User: The target is Acetyltransferase domain containing protein.

Target sequence: MEKVLTFRPVTVAEVFGAPDADTLISEYMAESGNPFLPQKPNVEYYRKAEESGAFHVIGAFSGERLVGFGSFVLTVIPHYSTVTASVESVFLLKEFRRGAAGFRLINAISQAAKDAGASGIYWGCRSGSRLETLFERVPRFTRMNTVFYEALA

Starting binder: GPNTKEMFFDIEDASGNLLLVIINVDAQGQVTLDVFDDDDEDLIESVERLSPTAFRITLPDGTIVVVTVEKLDDEPNTALAEYKITVVYPKR

Structure prediction before any mutation:
């Protein structure tokens, strides 16, 4: 109860400029990174995508401290002229993963995508993860795809 | 879904660990309850349905939580209906 999180839109600059940014980003990359790829975020790409309105970030805060984030990319489905969001990241520092905190972050990301004009949102997660279990059990989520990775180099 | 309702809240074990409870009411008014742990750790939650609208949760440390859902109105559309959730920790 003492560590109630708040959620608000943030910029790429805010995330990378936060006092604890190095810890936050390194823990995120260690937990969610593709082991076949360099663990090196392309900040300039994110800033450009943000400037175009396509990339959005939601920060999770404990007081003034940034302790987590979620991000998504808006896309248009050409056949239907429909805007959808694809989630790029969902992360909280482990000590803040208590009770409904993760679910509140998920809900904040969904709301931000809706506010940005998306009519739907695609969530990804590692197979067998606790997040997959939540998506399977909560009725508003629909399993649609399986994604496979193929190394080409 | 369009004629459903989702509600959620925290529950607490004896050590102060928080778990997520999600309640869903479907278009026919059927209530379901799911409990999720706060991490990738193995957490065995036992949920027993006591009635169509009441559940007993037994947490791994033995903590008992009883959750009751009460519809407050006669609204037939679940998405528009009002519900009261009562959470009790017997012999806490």
């Amino acid at each position: 109860m003492e560590k109630v999180l708040t959620f608000r839109p943030v910029t790429v600059a805010e995330v990378f400029g936060a006092p604890d940014a190095d810890t936050l980003i390194s823990e995120y990359m260690a937990e969610s990174g593709n082991p076949f790829l360099p663990q090196k975020p392309n900040v300039e790409y994110y800033r450009k995508a943000e400037e175009s309105g396509a990339f959005h970030v939601i920060g999770a805060f404990s007081g003034e401290r940034l302790v987590g984030f979620g991000s998504f990319v808006l896309t248009v489905i050409p056949h239907y002229s429909t805007v959808t969001a694809s989630v790029e990241s969902v992360f909280l520092l482990k000590e803040f993963r208590r009770g409904a905190a993760g679910f509140r972050l998920i809900n904040a990301i969904s709301q931000a995508a809706k506010d940005a004009g998306a009519s739907g949102i695609y969530w990804g997660c590692r197979s067998g993860s606790r997040l997959e279990t939540l998506f399977e059990r909560v009725p508003r989520f629909t399993r649609m795809n399986t994604v496979f990775y193929e190394a080409l180099a | 879904g369009p004629n459903t309702k989702e509600m959620f809240f925290d529950i607490e074990d004896a050590s102060g660990n928080l778990l997520l409870v999600i309640i869903n009411v479907d278009a026919q008014g059927q209530v379901t309850l799911d409990v999720f742990d706060d991490d990738d750790e193995d957490l065995i939650e036992s949920v027993e349905r006591l009635s169509p609208t009441a559940f007993r949760i037994t947490l791994p440390d033995g903590t008992i939580v009883v959750v009751t859902v009460e519809k407050l109105d006669d609204e037939p559309n679940t998405a528009l209906a009002e519900y009261k959730i009562t959470v009790v920790y017997p012999k806490r």

All structures and binding outcomes here are predictions, with no measured affinities behind them.

What happens if the binder takes Leu18 to Pro, Gln28 to Lys and Asp34 to Phe?

Reply: Predicted affinity is about the same, so the starting design remains the baseline. Pro18 keeps the backbone hydrogen bond to target Gly99 and rests against that loop. Phe34 trades a salt bridge with target Arg137 for packing on it and Pro139, perhaps an even exchange. Position 28 makes no steady target contact.

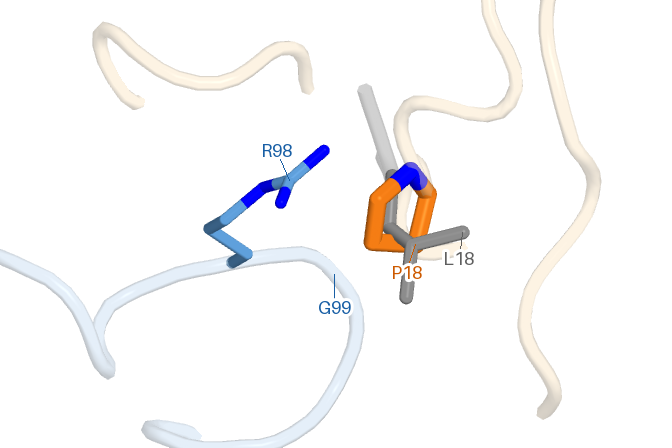
Leu18 to Pro beside target Arg98 and Gly99, with the old side chain gray, the new one orange and target residues blue. The close-ups each come from a single predicted structure, whose polar contacts are dashed; the text follows the consensus of the predictions, so the two can differ.

User: And Leu18 to Pro with Asp39 to Glu and Asp42 to Tyr?

Reply: Predicted affinity is higher, and this variant becomes the baseline. Unlike the aspartate, Tyr42 reaches the target, packing on helix residues Arg130, Thr133 and Leu134. Glu39 gains a backbone hydrogen bond to target Arg130, while Pro18 loses its bond to target Gly99. The added aromatic packing may help, but no mutation is isolated.

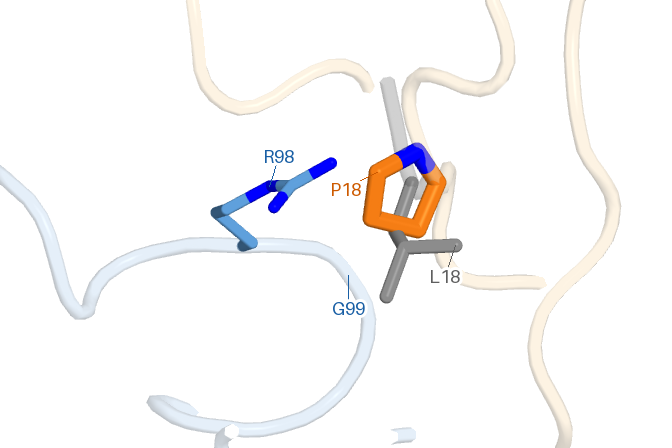
Leu18 to Pro near target Arg98 and Gly99.

User: What about Phe8 to Tyr and Asp34 to Pro?

Reply: The pair is predicted to be very harmful. Tyr8 still packs on target Ala100, Phe103 and Arg104, adding a hydrogen bond to Asn107. Pro34, however, loses target Arg137, and binder Phe36 slips off target Leu134 and Arg137. Proline lacks a backbone NH and may distort the third strand.

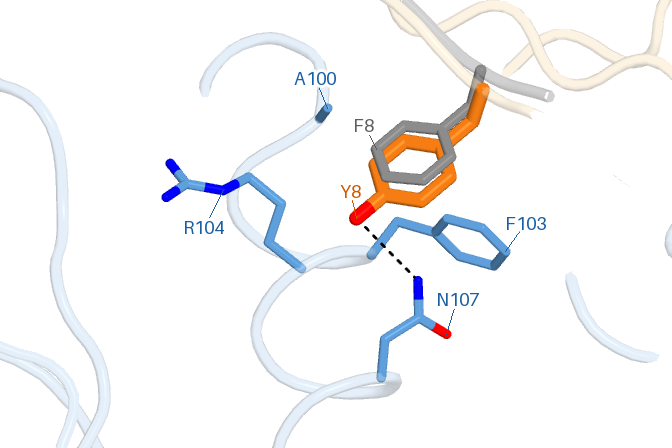
Phe8 to Tyr with target Ala100, Phe103, Arg104 and Asn107.

User: How do Glu6 to Tyr and Asp34 to His fare?

Reply: Predicted affinity is much lower. Both salt bridges go, from position 6 to target Arg140 and from 34 to target Arg137. Tyr6 packs more widely and hydrogen-bonds to Arg140, but binder Leu20 and Ile22 leave target Phe103. Extra bulk seems a poor replacement for charge pairing.

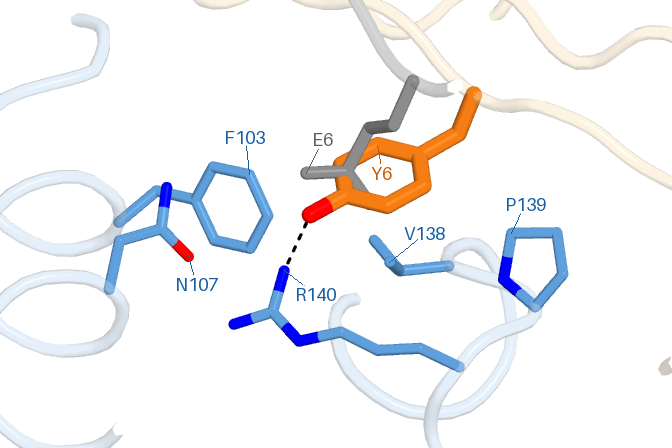
Glu6 to Tyr among target Phe103, Val138, Pro139 and Arg140.

User: Gln30 to Glu and Asp38 to Asn?

Reply: These are predicted to be harmless, with no gain, so the baseline stays. Residue 30 has no steady target contact. In a binder loop, Asn38 shifts from target Arg97 to Arg98, and its amide can donate a hydrogen bond, forming one with the target's Gly99 backbone.

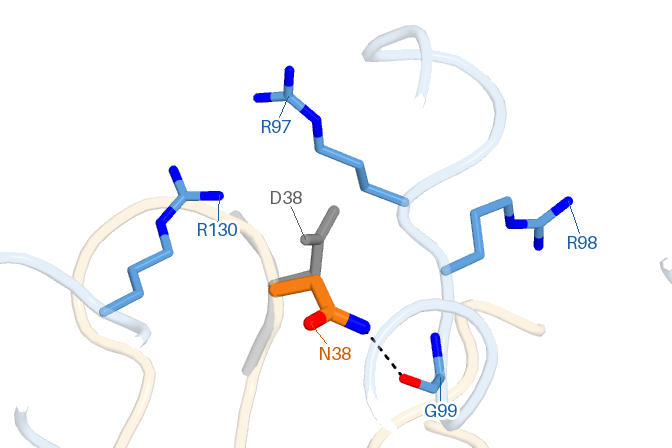
Asp38 to Asn near target Arg97, Arg98, Gly99 and Arg130.

User: What do Glu6 to His and Asp40 to Trp do?

Reply: They are computed to be strongly unfavorable. His6 offers target Arg140 a hydrogen bond in place of the salt bridge. Trp40 reaches target Gly102, Phe103, Arg130 and Leu134, while binder Leu20 and Ile22 lose Phe103. The large ring may displace useful packing.

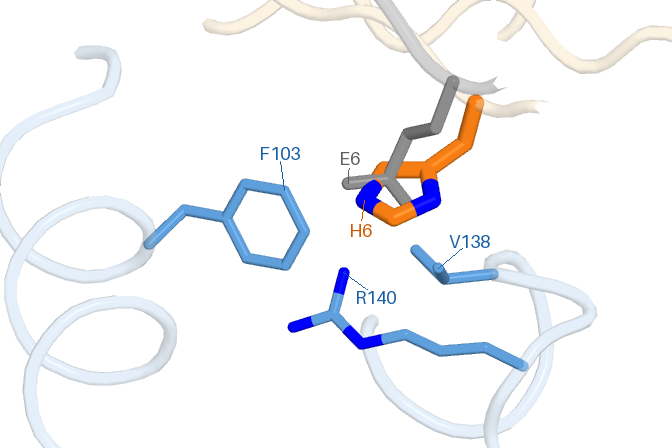
Glu6 to His beside target Phe103, Val138 and Arg140.

User: Suppose Glu6 to Gln, Asp10 to Asn and Asp34 to Ile come together?

Reply: Predicted affinity is far lower, and the binder cannot be placed reliably. Two of these acids paired with target Arg140 and Arg137, and Asp10 hydrogen-bonded to the target's Ala100 backbone. Removing so much negative charge opposite an arginine-rich surface is a plausible cause.

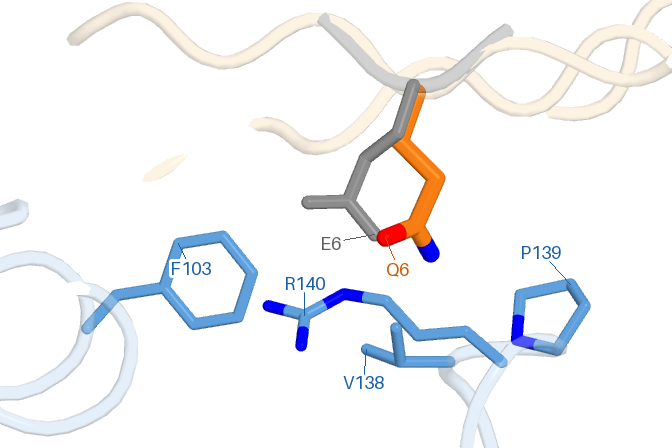
Glu6 to Gln, overlaid on the baseline pose, near target Phe103 and Arg140.

User: And Asp34 to Tyr with Glu39 to Asp?

Reply: This combination is computed to be unfavorable. Tyr34 packs on target Arg137 and hydrogen-bonds to its backbone, but gives up the salt bridge. Asp39 loses the backbone bond to target Arg130. Either loss could contribute.

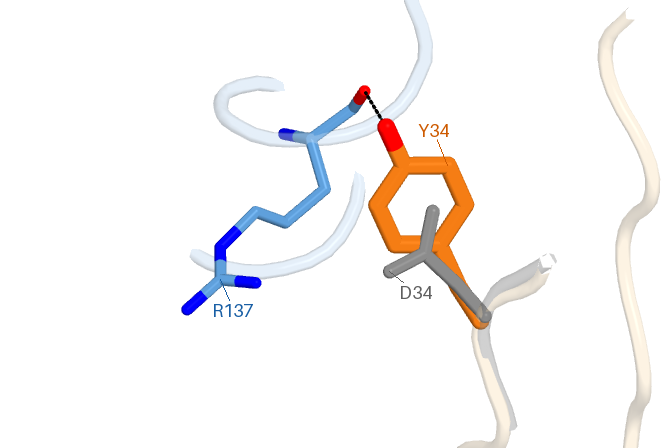
Asp34 to Tyr against target Arg137.

User: What about Glu6 to Asp, Asn17 to Asp and Asp40 to Asn?

Reply: Predicted affinity is essentially unchanged, and the baseline stands. Asp6 no longer reaches target Phe103 but preserves the Arg140 salt bridge, suggesting that charge matters more than length here. Asp17 gains a salt bridge with target Arg98, and Asn40 moves its hydrogen bond from target Arg130 to Gly99.

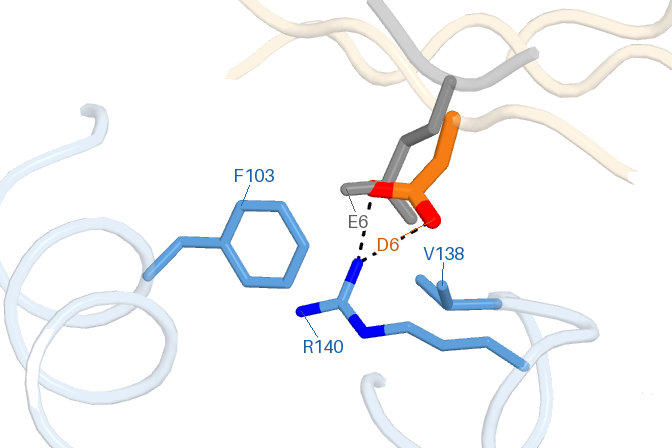
Glu6 to Asp with target Phe103, Val138 and Arg140.

User: How about Asp38 to Asn and Pro60 to Val?

Reply: The pair is predicted to be helpful and is carried into a new baseline. Asn38 again packs on target Arg98 and bonds to the Gly99 backbone. Binder Asp10, Asn17 and Leu20 add packing along target residues 98 to 100, though binder Asp34 loses its salt bridge. Val60 makes no steady target contact, and Asn38 brought no gain alongside Glu30, so contacts do not fully explain the improvement.

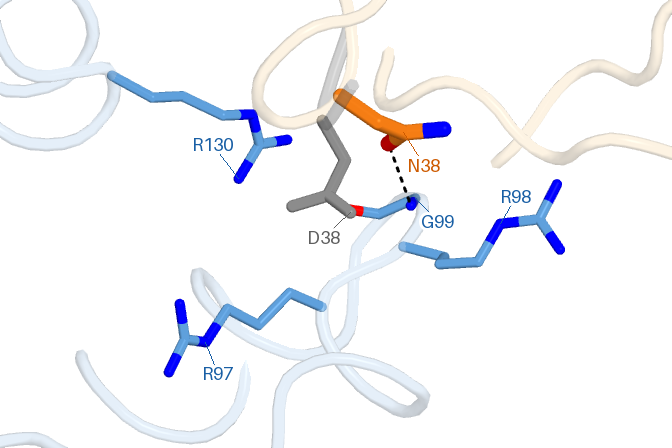
Asp38 to Asn by target Arg97, Arg98, Gly99 and Arg130.

User: What follows from Leu20 to Ile, Phe36 to Val and Asp40 to Asn?

Reply: Predicted affinity is much lower, with no dependable binding pose. In the baseline, Leu20 covers target Gly99, Ala100 and Phe103, Phe36 covers target Thr133, Leu134 and Arg137, and Asp40 pairs with target Lys94. Asn40 was tolerated earlier, which casts suspicion on the reshaped hydrophobic side chains.

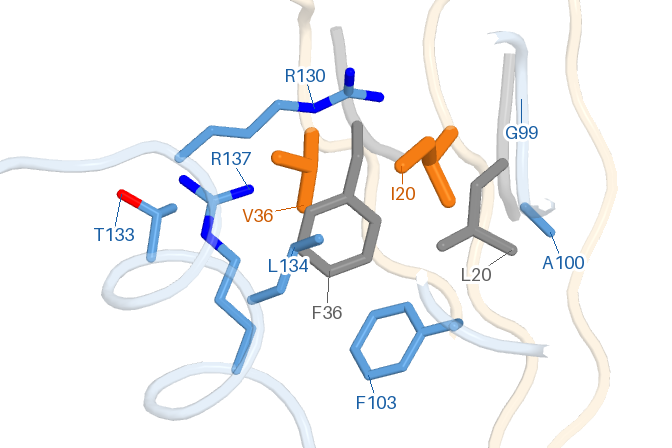
Leu20 to Ile and Phe36 to Val near target Ala100, Phe103, Leu134 and Arg137.

User: Phe8 to Ser and Leu19 to Val?

Reply: Together they are predicted to be harmful. Ser8 retains target Phe103 but loses Ala100 and Arg104, probably because it is too small to span that helix face. Residue 19 only grazes target Gly99 in either form.

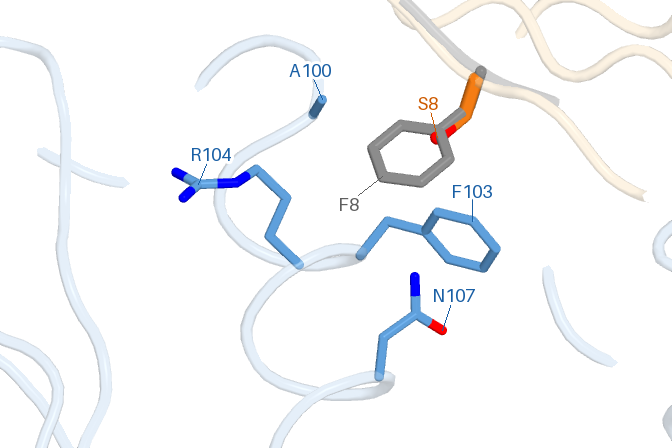
Phe8 to Ser facing target Ala100, Phe103 and Arg104.

User: And Glu6 to Thr, Phe36 to Leu and Asn38 to Gln?

Reply: The variant is computed to be highly unfavorable. Thr6 loses target Phe103 and the Arg140 salt bridge, touching only Val138. The longer Gln38 drops the hydrogen bond to target Gly99. Leu36 keeps the same target neighbors as phenylalanine, so the clearer losses lie at the other two positions.

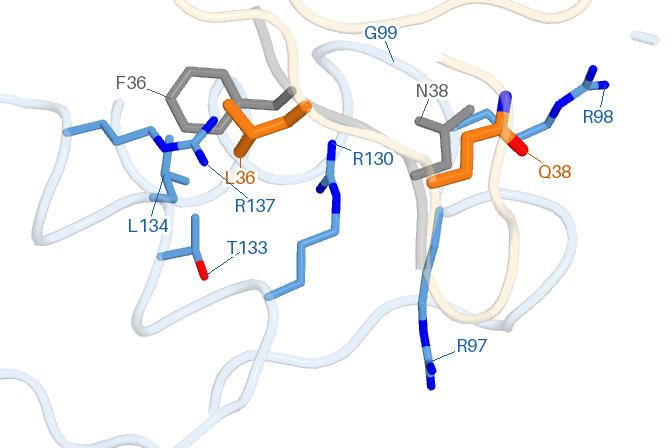
Phe36 to Leu and Asn38 to Gln near target Arg98, Gly99, Leu134 and Arg137.

User: What about Glu6 to Trp, Asn24 to Val and Phe36 to Ser?

Reply: Predicted affinity is far lower, and no convincing complex emerges. The mutations remove the acid facing target Arg140, alter the residue touching target Pro139 and strip the ring from target Leu134. Their separate effects cannot be told apart.

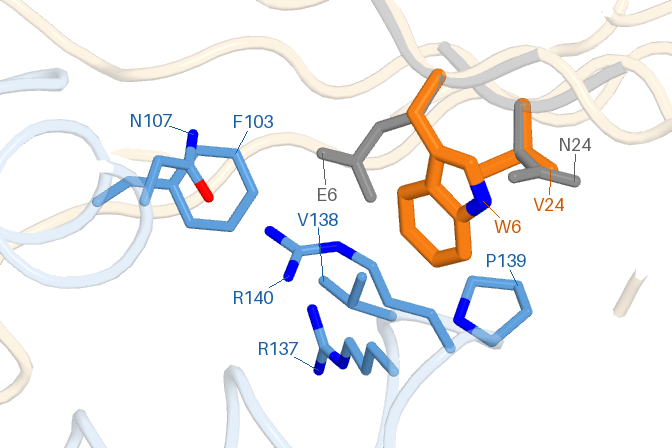
Glu6 to Trp and Asn24 to Val, overlaid on the baseline pose, near target Phe103, Pro139 and Arg140.

User: How do Phe8 to His and Asp34 to Phe compare with the baseline?

Reply: They are predicted to be very harmful. Like serine, His8 keeps only target Phe103, so a smaller, polar ring appears insufficient. Phe34 still packs on target Arg137, but binder Phe36 loses that contact. Phe34 was tolerated in an earlier combination, which points tentatively to His8.

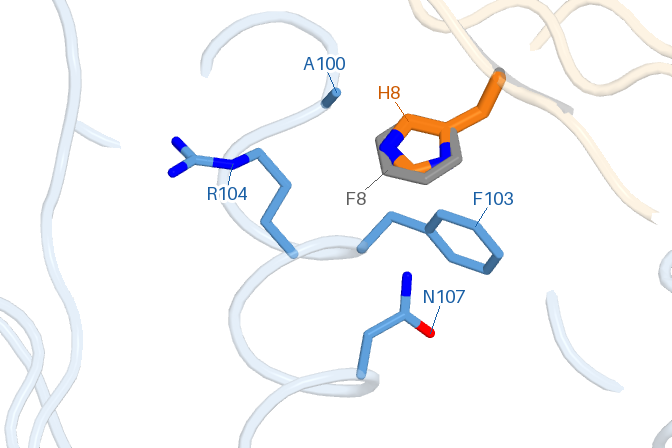
Phe8 to His with target Ala100, Phe103 and Arg104.

User: Val35 to Trp and Phe36 to Gln?

Reply: Predicted affinity is much lower, and the pose is uncertain. Val35 only brushed target Arg137, whereas Phe36 lay across target Thr133, Leu134 and Arg137. Polar glutamine probably suits that patch poorly, though bulky tryptophan could also disturb the strand.

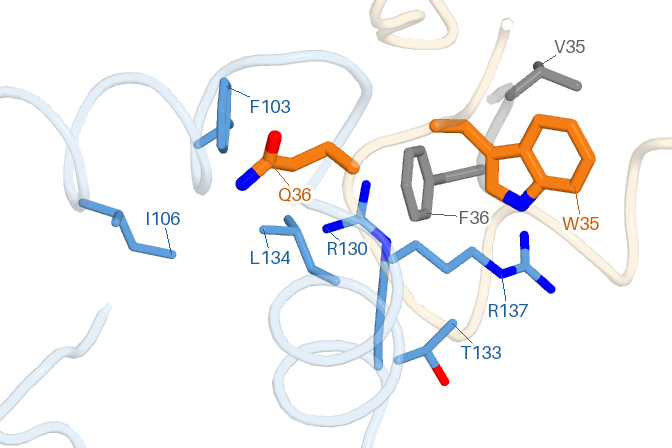
Phe36 to Gln and Val35 to Trp, overlaid on the baseline pose, near target Thr133, Leu134 and Arg137.

User: And Glu6 to Lys, Asp34 to Glu and Glu39 to Ala?

Reply: These are computed to be strongly unfavorable, leaving no trustworthy pose. Lys6 would put a positive charge near target Arg140, and Glu34 lengthens the acid beside target Arg137. Ala39 removes a close like charge to target Glu31, but also a salt bridge with target Arg97. Poorer charge matching is a likely explanation.

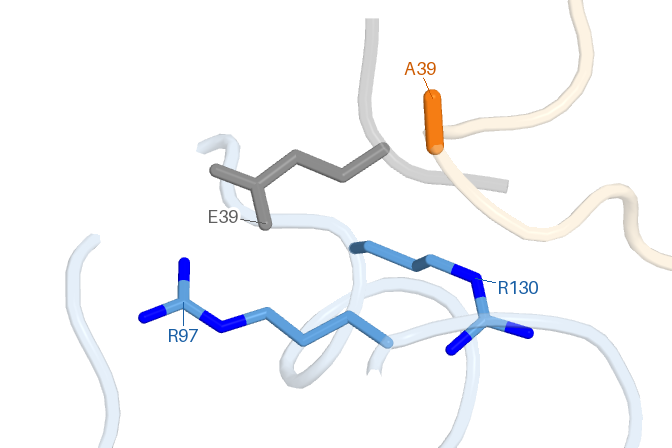
Glu39 to Ala, overlaid on the baseline pose, near target Arg97 and Arg130.

User: Which design comes out best overall?

Reply: The one carrying Leu18 to Pro, Asp38 to Asn, Asp39 to Glu, Asp42 to Tyr and Pro60 to Val. Its predicted affinity is much higher than the starting binder's, and its interface is modelled with confidence.

Final sequence: GPNTKEMFFDIEDASGNPLLVIINVDAQGQVTLDVFDNEDEYLIESVERLSPTAFRITLVDGTIVVVTVEKLDDEPNTALAEYKITVVYPKR

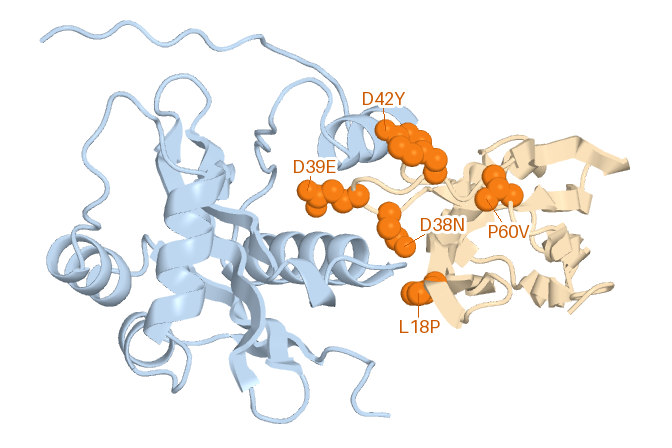
The final complex, with the target pale blue, the binder pale orange and side chains that differ from the start as orange spheres.

User: What does this target want from a binder?

Reply: The predictions favor hydrophobic strand residues against its helices: binder Phe8, Leu20 and Ile22 around target Phe103, and binder Phe36 on target Thr133, Leu134 and Arg137. They also favor acids facing its positive charges, especially Glu or Asp at binder position 6 for target Arg140. Binder Glu39 and Asp40 pair with target Arg97 and Lys94, while binder Asp10, Asn17, Pro18 and Asn38 fit along target residues 98 to 100.

The predictions argue against removing the acid at binder position 6, putting small or polar residues at 8 or 36, or placing proline at 34, where aspartate is the safest choice. Because the mutations always come in groups, these preferences remain inferences.